# Reading a nanobody interface, mutation by mutation

The target is an endonuclease domain-containing protein from Maricaulis sp.

Target sequence: MSNSSVRLSDPSSARDSRPRRYQDARIALWKRICARQLGGYDFRPDAVIAGHTVDFACETAHLAIDIHSGDTAEAAVFDEARIADIEASGYLVLHIWQNDILHEPDKLMPMIARALTWRGSDPDADGRAPG

Starting nanobody, numbered sequentially along the chain: QVQLVESGGGSVQAGGSLRLSCAASGTTSSLKAMGWFRQAPGKEREGVAALRVSGGPTYYADSVKGRFTVSLDNAKNTVYLQMNSLKPEDTALYYCAAQTSRLKFFGFESDIDYWGQGTQVTVSA

All structures and effects on binding here are computed predictions, not measurements.

## CDR3 and the surface around target W118

The first variant changes F to P at position 106, in the binder's CDR3, where the phenylalanine rests against target W118. The mutation is predicted to be harmful, so the starting design remains the incumbent. No reliable pose emerges, and either the missing ring or proline's restriction of the backbone could be responsible.

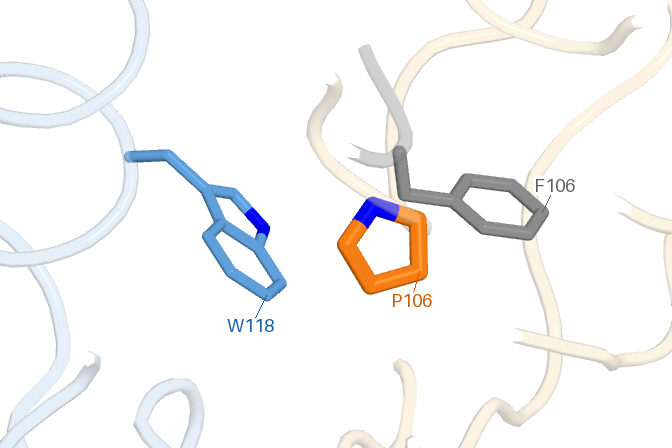
F to P at position 106 beside target W118, with the old side chain gray, the new one orange and the target residue blue. Throughout, dashed lines are the polar contacts of just the one model drawn; the text counts only contacts that most of the models share.

Next comes S to W at position 101, a CDR3 serine with no consistent contact on the target. This variant is inferior by the score and is dropped. Its placement is uncertain, so contacts offer no explanation, though the loop may lack room for an indole.

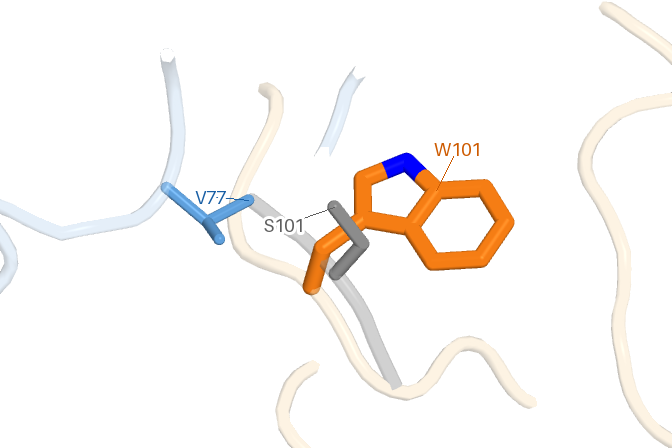
S to W at position 101, overlaid on the earlier design's pose, near target V77.

Two mutations then arrive together: Y to G at position 59 in CDR2, and F to R at position 105 in CDR3. The tyrosine lies against target L92, W118 and R119, and the phenylalanine sits among target L92, L94, R114, A115 and W118. The pair is predicted to destabilize the complex and is not kept. There is no dependable pose to inspect. Taking two rings off a largely hydrophobic patch is probably costly, but their effects cannot be separated.

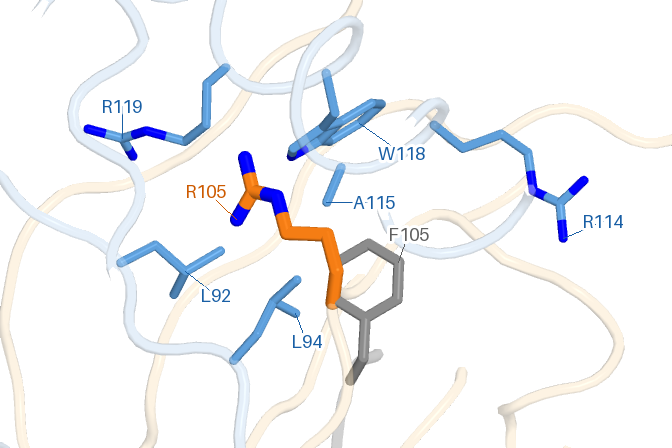
F to R at position 105, with target L92, L94, R114, A115, W118 and R119.

## The strand at target H95 and the helix at E80

K to G at position 104 removes a CDR3 side chain that has no persistent partner on the target. The variant is far superior by the score and becomes the incumbent. The pose shifts, and binder G104 makes a main-chain hydrogen bond with the backbone of target H95, in a strand. In the framework, Y60 gains a backbone bond with target R119, while K65 leans on R119 and bonds to the backbone of target G120. Binder Y59 gives up its contact with R119. Glycine's small size and conformational freedom probably let the loop settle against the strand.

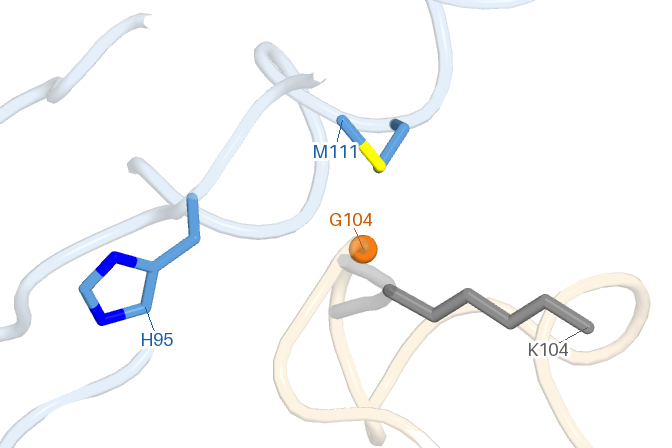
K to G at position 104, with the old binder overlaid on the new pose, beside target H95 and M111.

On that background come G to S at position 55 and R to Y at position 102. The CDR2 glycine has no stable contact, while the arginine now touches target F78 and H95 and forms a salt bridge with E80. Together the mutations are predicted to be helpful, and both are carried forward. Binder S55 meets target A84, and Y102 covers target F78, E80, I83 and H95 while hydrogen bonding to E80. Binder K32 picks up a salt bridge to E80 and R52 bonds to the backbone of target V93, although L103 leaves target H68. Tyrosine seems well suited to this mixed nonpolar and acidic surface, but the serine may share the credit.

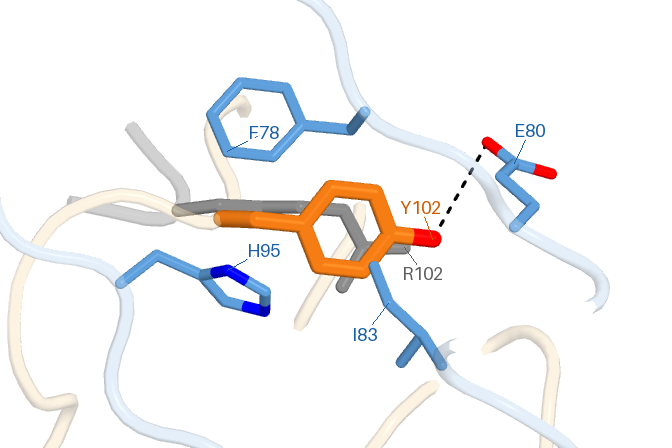
R to Y at position 102, among target F78, E80, I83 and H95.

## The loops flanking target W118

F to P at position 106 is now tried in the incumbent, where the phenylalanine no longer holds a steady contact. It is predicted to be harmless, scoring about the same, and is not adopted. Proline finds no partner either. Its earlier cost apparently depended on context, perhaps because the ring then lay against target W118.

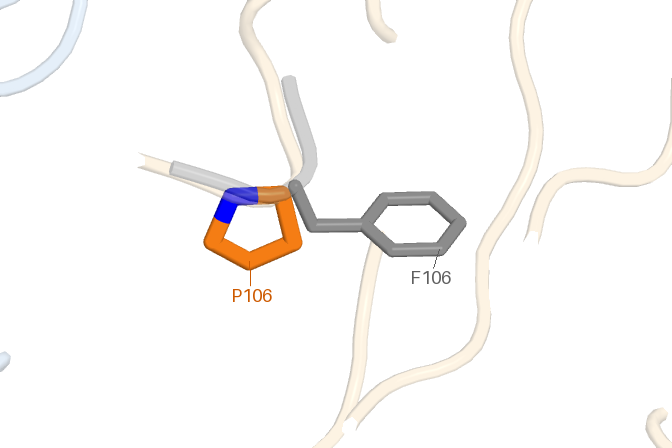
F to P at position 106, with no target residue close enough to draw.

Another variant combines Y to M at position 59 with G to Q at position 107. The tyrosine contacts target L92 and W118, and the glycine only grazes target R114 and W118. By the score, the combination is inferior, and the incumbent stands. Methionine keeps both of the tyrosine's partners and glutamine reaches target M111, but the pose moves. Despite new contacts from binder P57 and K65, S55 leaves target A84, Y102 loses its bond to target E80, and L103 leaves target W97. The cost may lie in this rearrangement, which either mutation could cause.

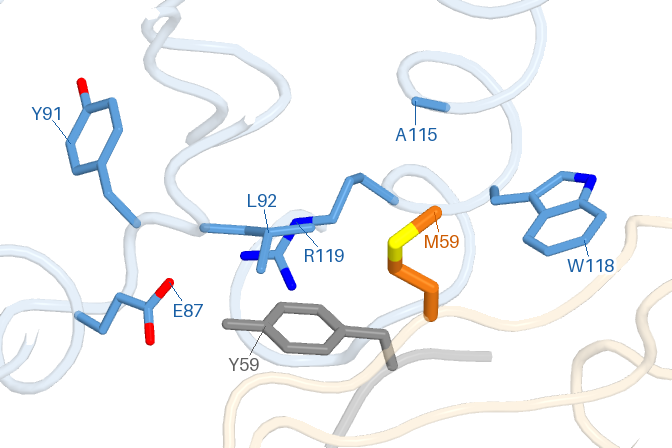
Y to M at position 59, with target E87, Y91, L92, A115, W118 and R119.

## The central stretch of CDR3

G to S at position 104 adds a small side chain to the residue whose backbone pairs with target H95. This is predicted to destabilize the complex greatly, and glycine stays. The variant cannot be placed with confidence, but so large a penalty for so small an addition suggests tight space or a backbone shape that favors glycine.

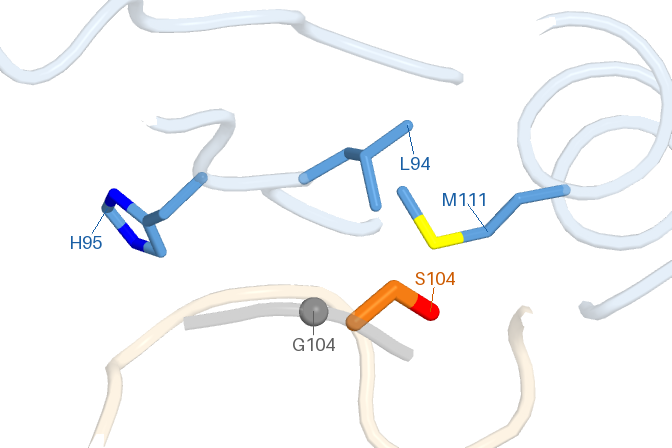
G to S at position 104, near target L94, H95 and M111.

Y to Q at position 102 replaces the ring that spans target F78, E80, I83 and H95 and bonds to E80. The result is far inferior by the score and is discarded. Glutamine retains the hydrogen bond and the F78 contact, but loses the remaining packing. Binder L103 trades target I96 and W97 for H68 and A76, and F105 loses target R114. The hydrogen bond alone seems insufficient; the ring probably supplies buried surface and helps position its neighbor.

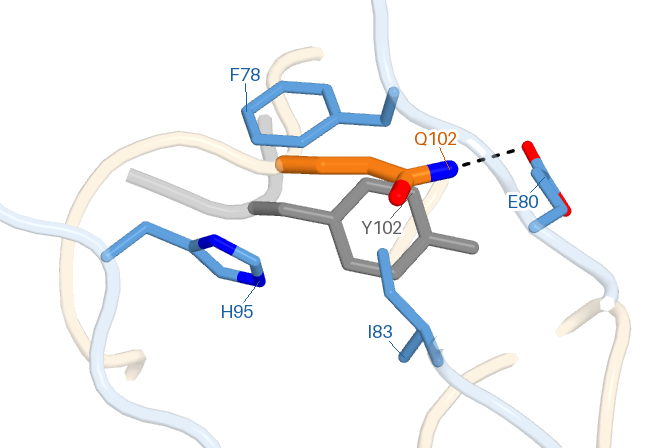
Y to Q at position 102, with target F78, E80, I83 and H95.

Y to E at position 59 is then paired with F to G at position 105. Both rings touch target L92 and W118, and the phenylalanine also reaches target L94, M111, R114 and A115. The pair is predicted to be very harmful and is rejected. No trustworthy pose results. As with the earlier pair at these positions, loss of hydrophobic cover is a plausible cause, with neither mutation isolated.

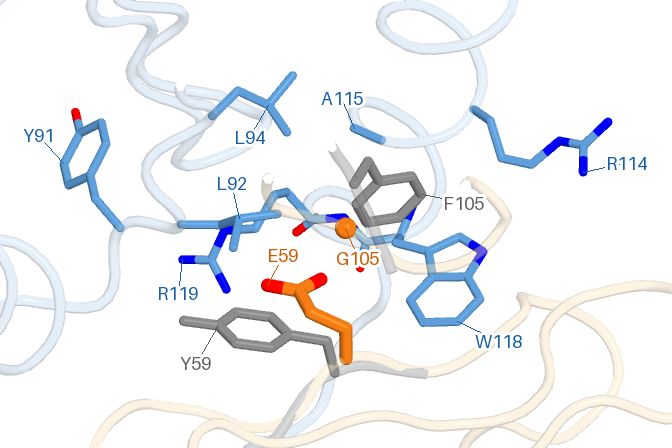
F to G at position 105 and Y to E at position 59, overlaid on the earlier design's pose, with target residues including L92, L94 and W118.

L to A at position 103 shortens a side chain nestled among target A73, F78, H95, I96 and W97. A large destabilization is predicted, so leucine is retained. Alanine merely brushes H95, and the pose shifts. The leucine likely anchors the loop by filling a nonpolar recess that a methyl group cannot.

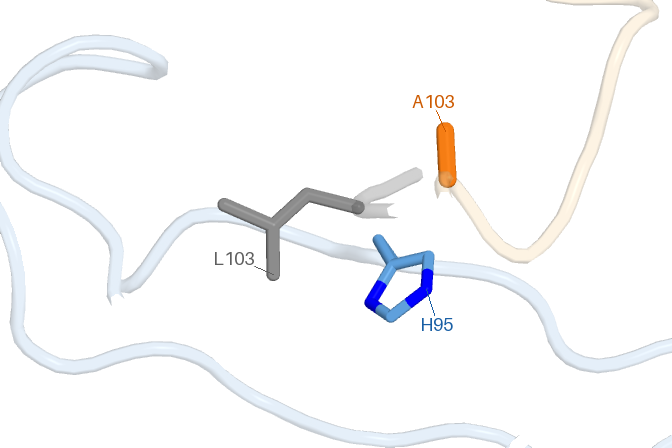
L to A at position 103, with the old binder overlaid on the new pose, beside target H95.

## CDR2 and the acidic helix

Within CDR2, S to R at position 54 accompanies P to A at position 57. The serine has no lasting contact, and the proline rests on target E87. This variant is predicted to stabilize the complex greatly and takes over as the incumbent. Binder R54 lies along target E80 and forms a salt bridge with it, while A57 keeps the E87 contact. Binder S55 also reaches E87 and Y59 meets target Y91, though R52 loses its bond to target V93. Added positive charge facing an acidic helix is an attractive explanation, but releasing the proline's constraint may contribute too.

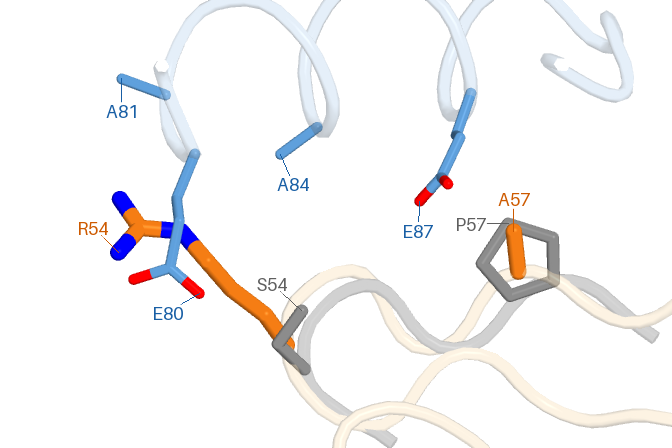
S to R at position 54 and P to A at position 57, facing target E80, A81, A84 and E87.

## Between target H95 and M111

G to W at position 104 puts an indole on the residue that bonds to the backbone of target H95. By the score it is far inferior, and the incumbent is unchanged. The backbone bond survives, and tryptophan touches target L94 and M111. However, binder L103 loses target I96 and W97, and F105 loses M111. The new ring appears to make its contacts at its neighbors' expense.

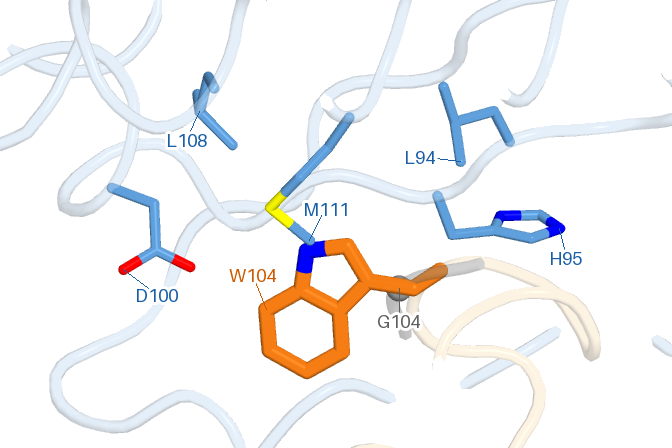
G to W at position 104, among target L94, H95, D100, L108 and M111.

G to Y at position 104 comes with F to P at position 106. In the incumbent, the glycine pairs with target H95 and the phenylalanine only skims target W118. These mutations are predicted to be strongly harmful and are not kept. Tyrosine preserves the backbone bond, contacts target I96 and M111, and hydrogen bonds to target D100 and the W97 backbone. Binder R52 and R54 gain contacts too, but T58 loses a bond to target S121 and Y59 loses its hold on target Y91. Since the proline was harmless in an earlier G104 design, the tyrosine is the likelier cause, though this variant does not isolate it.

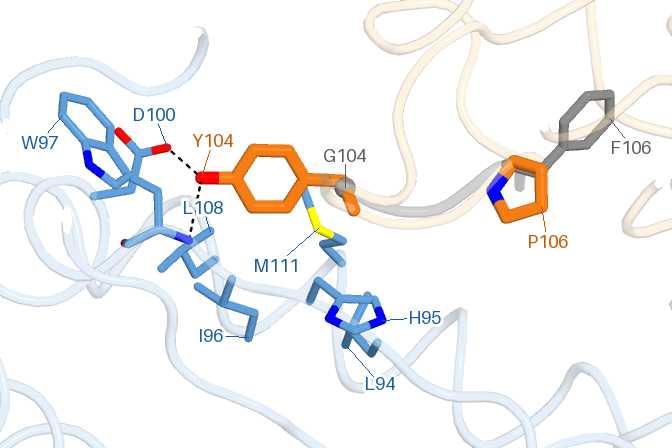
G to Y at position 104 and F to P at position 106, with target residues including H95, I96, W97, D100 and M111.

R to P at position 54 is combined with G to S at position 104, altering the residues that form a salt bridge with target E80 and a backbone bond with target H95. The variant is far inferior by the score and is set aside. Proline hardly reaches E80, and serine makes no steady contact. Binder T58 loses its bonds to target S121 and Y59 leaves target G120, while R52 and G107 gain bonds to target V93 and R114, respectively. Serine alone was already very costly, so the proline's share is unclear.

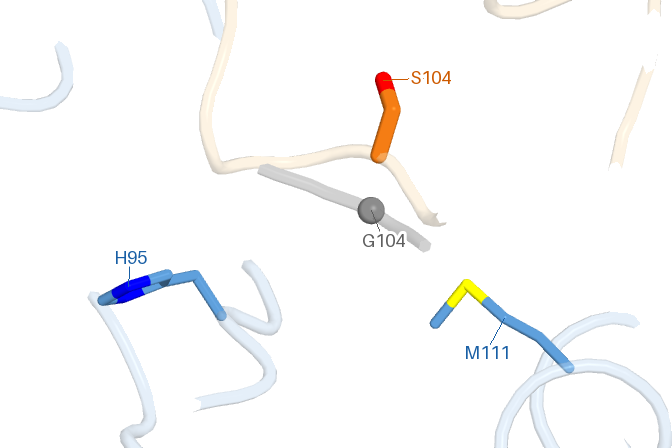
G to S at position 104, beside target H95 and M111.

## The whole interface

The best design is far superior to the start by the score. It carries S to R at position 54, G to S at position 55, P to A at position 57, R to Y at position 102 and K to G at position 104, and its interface is predicted with confidence.

Final sequence: QVQLVESGGGSVQAGGSLRLSCAASGTTSSLKAMGWFRQAPGKEREGVAALRVRSGATYYADSVKGRFTVSLDNAKNTVYLQMNSLKPEDTALYYCAAQTSYLGFFGFESDIDYWGQGTQVTVSA

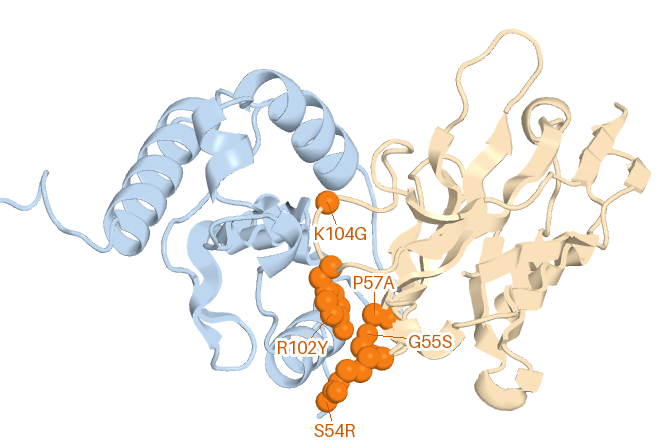
The final complex, with the target pale blue, the binder pale orange and the side chains that differ from the start as orange spheres.

The predictions favor a CDR3 that lies close against the target strand at H95. That means an aromatic ring at binder position 102 over target F78 and I83, a leucine-sized nonpolar side chain at 103 reaching target I96 and W97, and glycine at 104 for the backbone pairing. They also favor keeping the rings of binder Y59 and F105 on the patch around target L92 and W118, although these were only changed alongside other mutations. Facing target E80 and E87, they favor basic and small polar side chains, as in binder K32, R52, R54 and S55, whose individual contributions remain unresolved.

The changes to avoid are adding a side chain at binder position 104, trimming the nonpolar anchors and, at least in the starting design, placing tryptophan at 101 or proline at 106. In these models, extra contacts at one position tend not to pay when established contacts elsewhere are lost.